# Minibinder mutations against a DUF4398 protein

The target is a DUF4398 domain-containing protein from a Betaproteobacteria bacterium.

Target sequence: MAVYRSLASLLVCLVMAGCGTFSSKGEPELGFGIRAFEDGEHVYAARLLQLSLDAGLRGTSNRASAHKYLAFIHCASSRIQQCRDEFKMALEVDSSFDLRDDEAGHPIWGPAFRSVKPKK

Starting binder, 72 residues: SEELEELRRAVEEFRRKVGDPEHAHLAQRALEKIESMPEERRPRAIARLREALEVYPRNPQRFADIVLDLLA

All structures and binding outcomes here are computed, not measured.

## Helix 4 and the target's R47 and L51

Note on R15I with L71F: the pair is predicted to weaken affinity. Binder position 15, in helix 1, has no steady target contact either way. In helix 4, F71 rests on target L51 as L71 does. The contacts do not explain the decline, and the starting design remains the baseline.

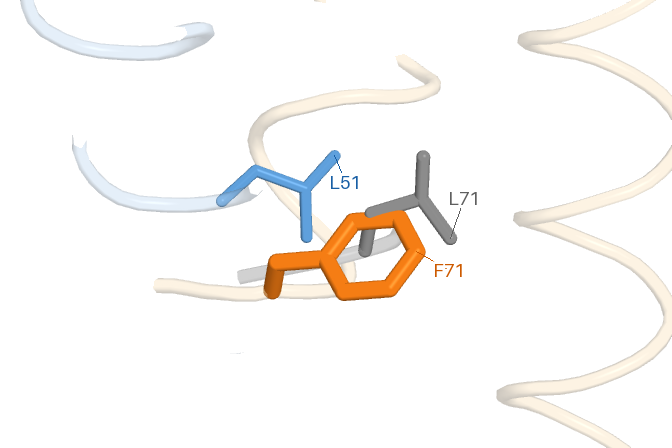
L71F beside target L51, with the old side chain gray, the new one orange and target residues blue. These views use one predicted model apiece and draw its polar contacts as dashes; a bond that most other predictions lack is treated as absent in the text.

In silico, the R15V and D69A candidate falls far below the baseline in affinity, with no reliable pose. Alanine cannot form the salt bridge that binder D69 makes with target R47. That is a plausible cause, though valine might also unsettle helix 1.

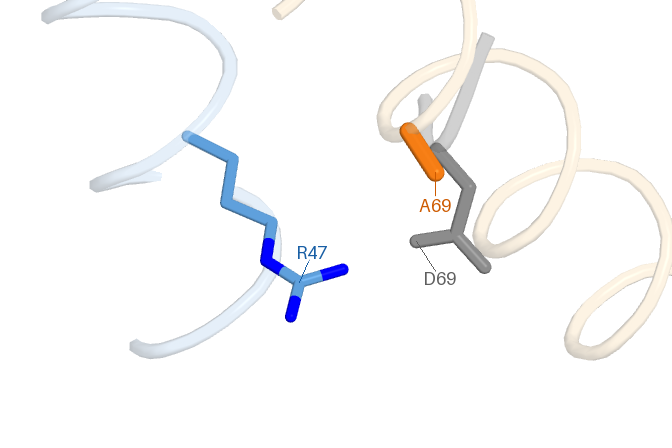
D69A beside target R47.

L68I with L71I on the target: probable large impairment. The isoleucines keep the leucines' partners, target Y44 and R47 for position 68 and L51 for 71. The backbone hydrogen bond from 68 to R47 disappears, while binder D65 gains a salt bridge to R47. Isoleucine branches nearer the backbone and may fit this helical surface less well.

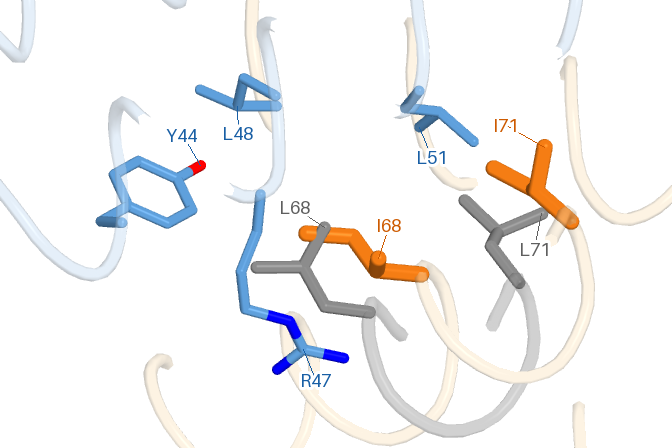
L68I and L71I with target Y44, R47, L48 and L51.

## Around the target's F32 and Y44

Binding is modelled for P21E, which neither helps nor hurts. In helix 2, binder P21 only grazes target F32, whereas glutamate lies against the ring. Neighboring binder E22 loses its salt bridge to target R35, so gain and loss may cancel. The baseline is unchanged.

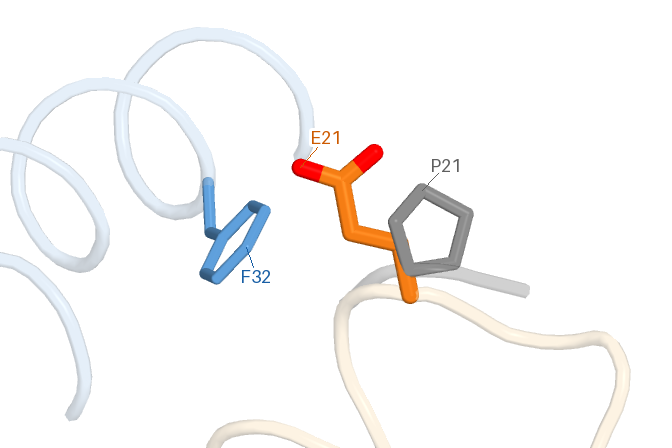
P21E beside target F32.

Logged A64R. Predicted affinity: improved. Binder A64, in helix 4, scarcely reaches target Y44. Arginine lays its long side chain against that ring and forms a salt bridge with E41 in a target loop, apparently suiting a spot where an aromatic surface adjoins an acid. This candidate becomes the baseline.

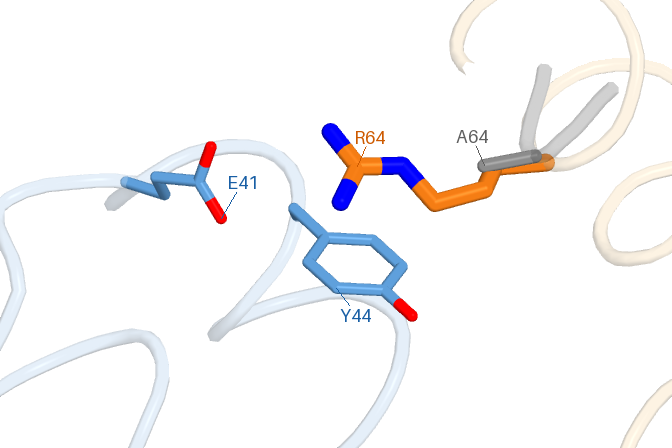
A64R with target E41 and Y44.

## Helix 2 and the target's P28 and E29

The predicted outcome of H25D with R29Y is a large loss of binding, and the placement of the binder is uncertain. In the baseline, binder H25 sits against target P28, E29 and F32 and hydrogen bonds to E29, while binder R29 forms a salt bridge with that same glutamate. The pair removes a positive charge and adds a negative one near E29, which may repel it.

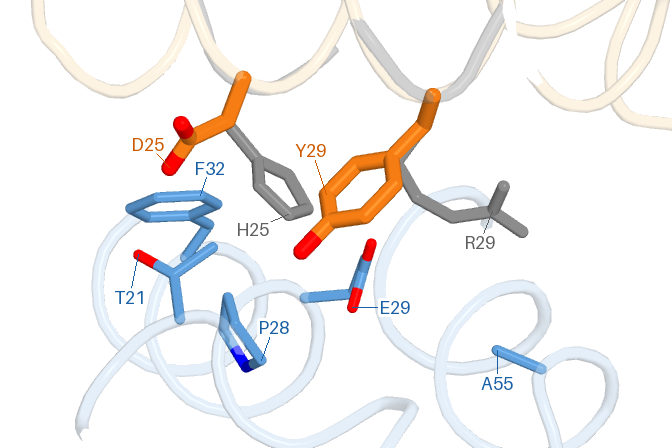
H25D and R29Y laid onto the baseline pose, with target T21, P28, E29, F32 and A55.

Note on H25S: it sharply weakens predicted affinity. Serine keeps contact with target F32 but loses P28 and E29, hydrogen bond included. Binder R29 now touches P28, without making up the difference. This lone mutation suggests that histidine's combination of a flat ring and a polar nitrogen matters here.

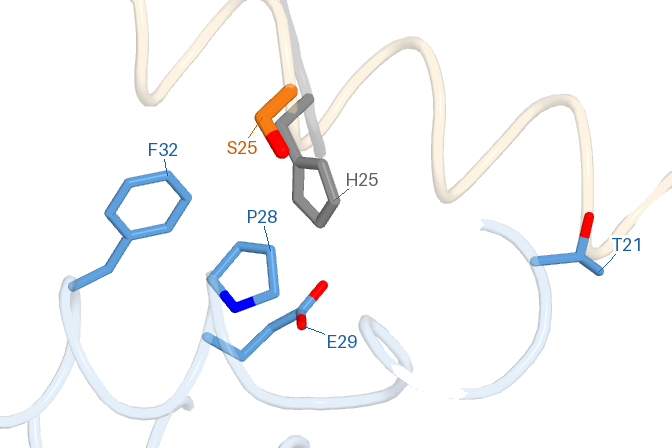
H25S with target T21, P28, E29 and F32.

## The polar side of helix 4

In silico, affinity for the R64K and D69S candidate declines steeply from the baseline. Binder K64 still lies on target Y44 but, despite its charge, makes no salt bridge with E41. Binder S69 merely brushes target R47, where aspartate pairs with it. Either loss could contribute.

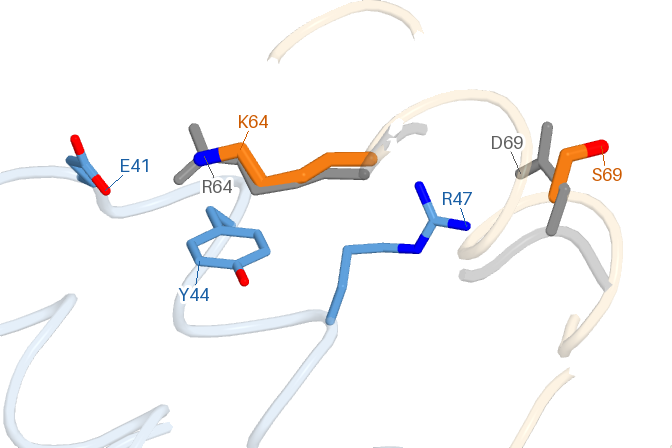
R64K and D69S with target E41, Y44 and R47.

H23I with R64T on the target: probable large impairment. Binder position 23, in helix 2, gives up its faint contact with target Y44. T64 stays against Y44, but is short and uncharged and loses the salt bridge to target E41. The two effects cannot be separated.

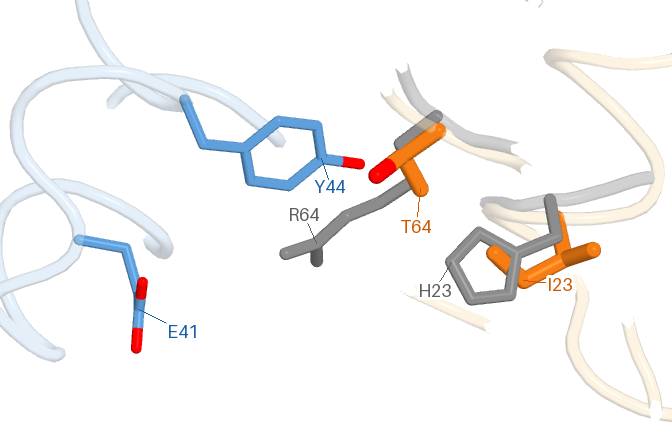
R64T and H23I with target E41 and Y44.

Binding is modelled for H23R with D65Q, which hurts it. Binder H23 and D65 lightly touch target Y44 and R47 respectively, and neither replacement holds a steady contact. Removing an acid near R47 may cost some attraction, but such faint contacts explain little. The baseline still carries only A64R.

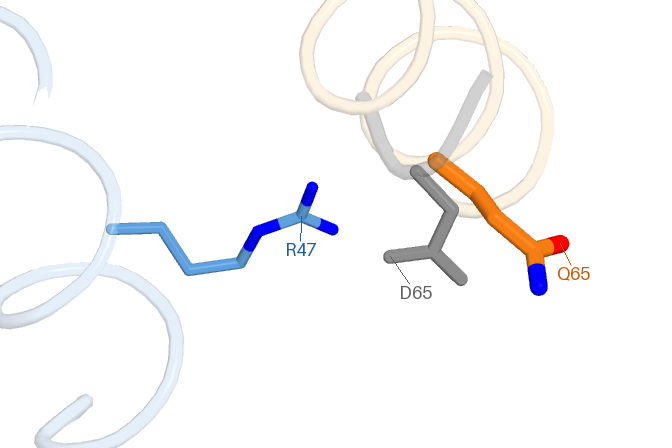
D65Q beside target R47.

## The rim of the interface

Logged P21E with P60K. Predicted affinity: improved. Binder position 21 only skims target F32 before and after, and position 60, in helix 4, has no steady contact with either side chain. Elsewhere, binder L26 comes to rest on target L48. Replacing the prolines may let the helices settle differently. P21E alone is neutral on the earlier baseline and P60K is untested alone, so the credit belongs to the pair, and both carry forward.

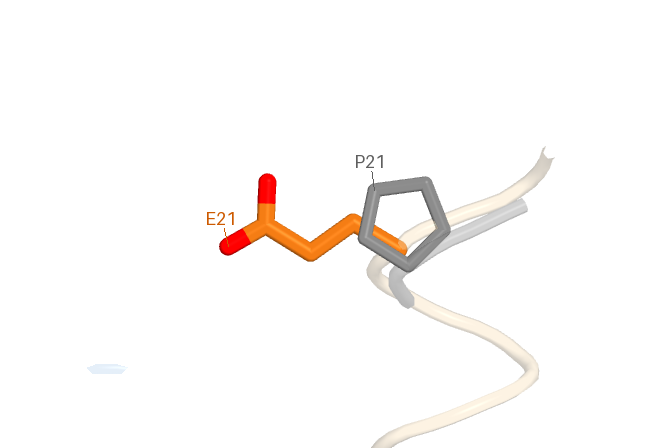
P21E, with no target residue close enough to be drawn.

## Helix 2 along the target's F32 and L51

The predicted outcome of E22D with R29Y is a gain in binding. The shorter binder D22 keeps contact with target F32 and the hydrogen bond to Y44, but gives up packing on Y44 and the salt bridge to R35. Binder Y29 trades the salt bridge with target E29 for contact with both E29 and L51, and binder E21 settles onto F32. The broader nonpolar coverage may outweigh the lost charge pairs. Both mutations join the baseline. Tyrosine's fit here also points toward H25D as the likelier problem in the earlier pairing.

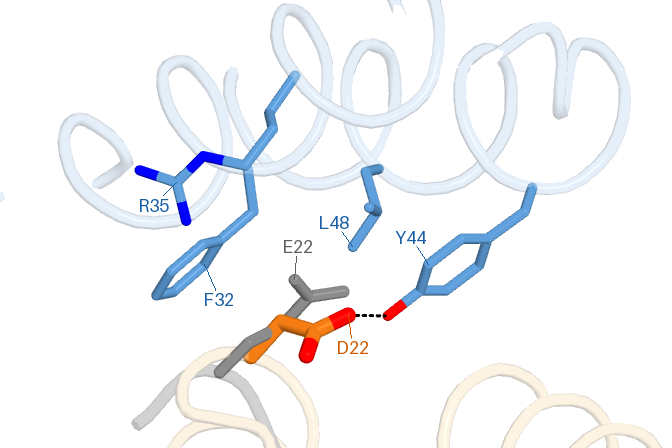
E22D with target F32, R35, Y44 and L48.

Note on D22Y with L71N: predicted affinity weakens greatly, and no dependable pose emerges. A bulky tyrosine may crowd the spot where binder D22 touches target F32 and hydrogen bonds to Y44. Asparagine puts a polar amide where binder L71 meets nonpolar target L51. Either could be responsible.

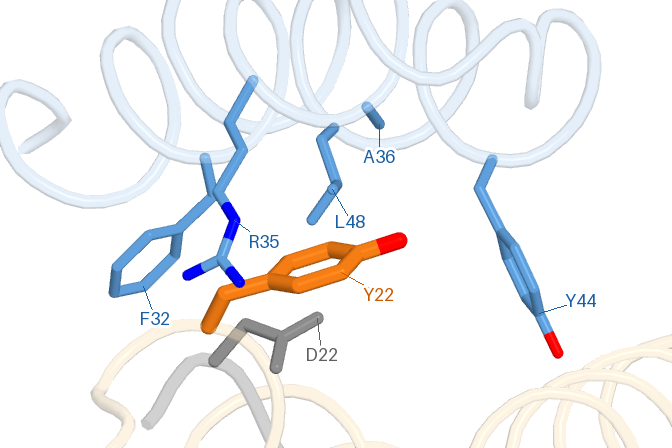
D22Y with target F32, R35, A36, Y44 and L48.

## The target's aromatic patch and L48

In silico, the R64L candidate's affinity is on par with the baseline. Leucine loses the salt bridge to target E41 but lies against both F32 and Y44. Binder H23 and L26 gain contact with F32 as E21 and H25 lose it, and binder D22 swaps its Y44 hydrogen bond for a salt bridge to target R35. Repacking appears to offset the lost charge, so the E41 pairing looks replaceable. The baseline keeps R64.

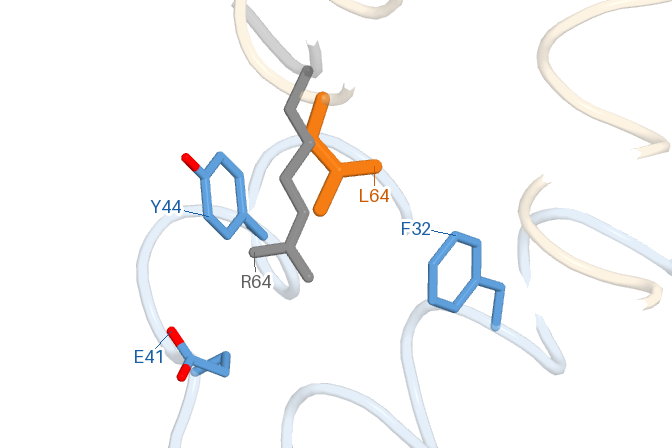
R64L with target F32, E41 and Y44.

L26Q on the target: probable impairment. Binder L26, in helix 2, nestles against target Y44 and L48. Glutamine leaves L48, touches F32 and Y44, and hydrogen bonds to Y44 as the pose shifts. Binder E21 and D22 come off F32, and D22 loses its Y44 hydrogen bond, pairing with target R35 but nearing the like charge of target D39. The new polar contacts seem a poor exchange for leucine's fit.

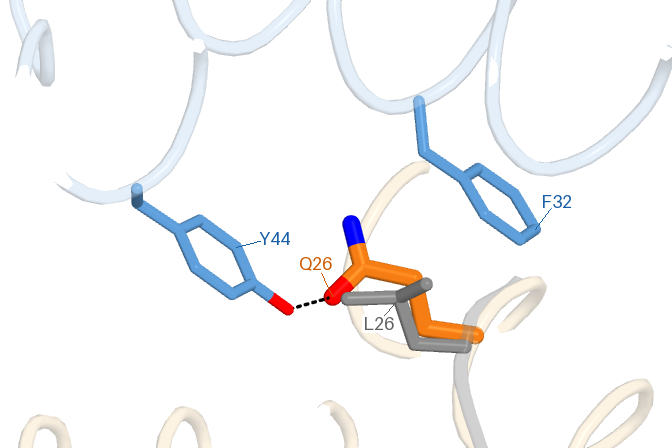
L26Q with target F32 and Y44, the old binder laid onto the new pose.

Binding is modelled for L26D with Y29K, which hurts it badly and leaves the pose unresolved. Aspartate brings a charge to the nonpolar surface of target Y44 and L48. Lysine could pair with target E29, but lacks the ring that binder Y29 sets against L51. The result echoes L26Q, though neither mutation is isolated.

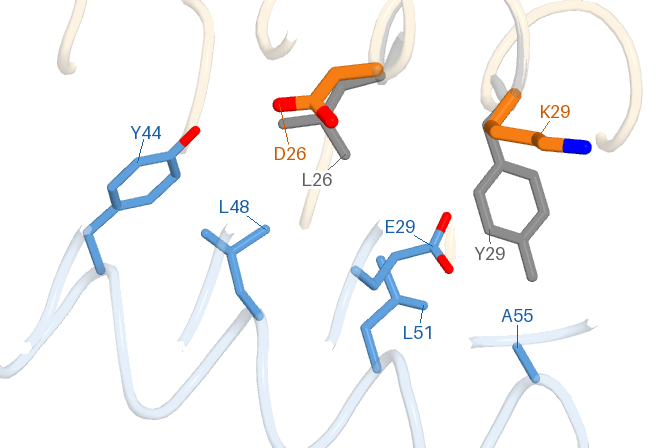
L26D and Y29K laid onto the baseline pose, with target E29, Y44, L48, L51 and A55.

## What the target favors

The best design carries P21E, E22D, R29Y, P60K and A64R. It is predicted to bind far better than the start, with a confidently modelled interface.

Final binder: SEELEELRRAVEEFRRKVGDEDHAHLAQYALEKIESMPEERRPRAIARLREALEVYPRNKQRFRDIVLDLLA

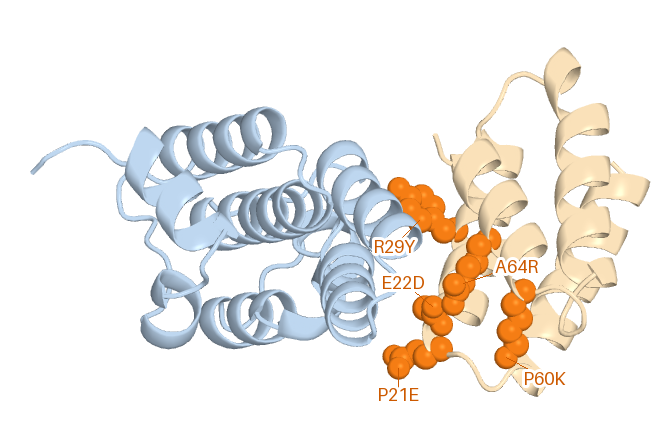
The final complex, with the target pale blue, the binder pale orange and side chains that differ from the start as orange spheres.

The predictions favor a binder whose helices 2 and 4 cover the target's F32, Y44, L48 and L51, with polar partners for nearby E29, E41 and R47. Single mutations give the clearest guidance: binder position 25 prefers histidine against target P28, E29 and F32, position 26 prefers leucine on Y44 and L48, and position 64 benefits from a larger side chain on Y44, either arginine reaching E41 or leucine reaching F32.

Paired mutations more tentatively favor a short acid at binder position 22, tyrosine at 29, leucines at 68 and 71, aspartate at 69 facing target R47, and replacing the prolines at 21 and 60 together. The predictions argue against small side chains at 25, polar ones at 26 or 71, bulk at 22, isoleucines at both 68 and 71, and losing the acid at 69. An added hydrogen bond or salt bridge does not by itself predict tighter binding, especially when it displaces good packing.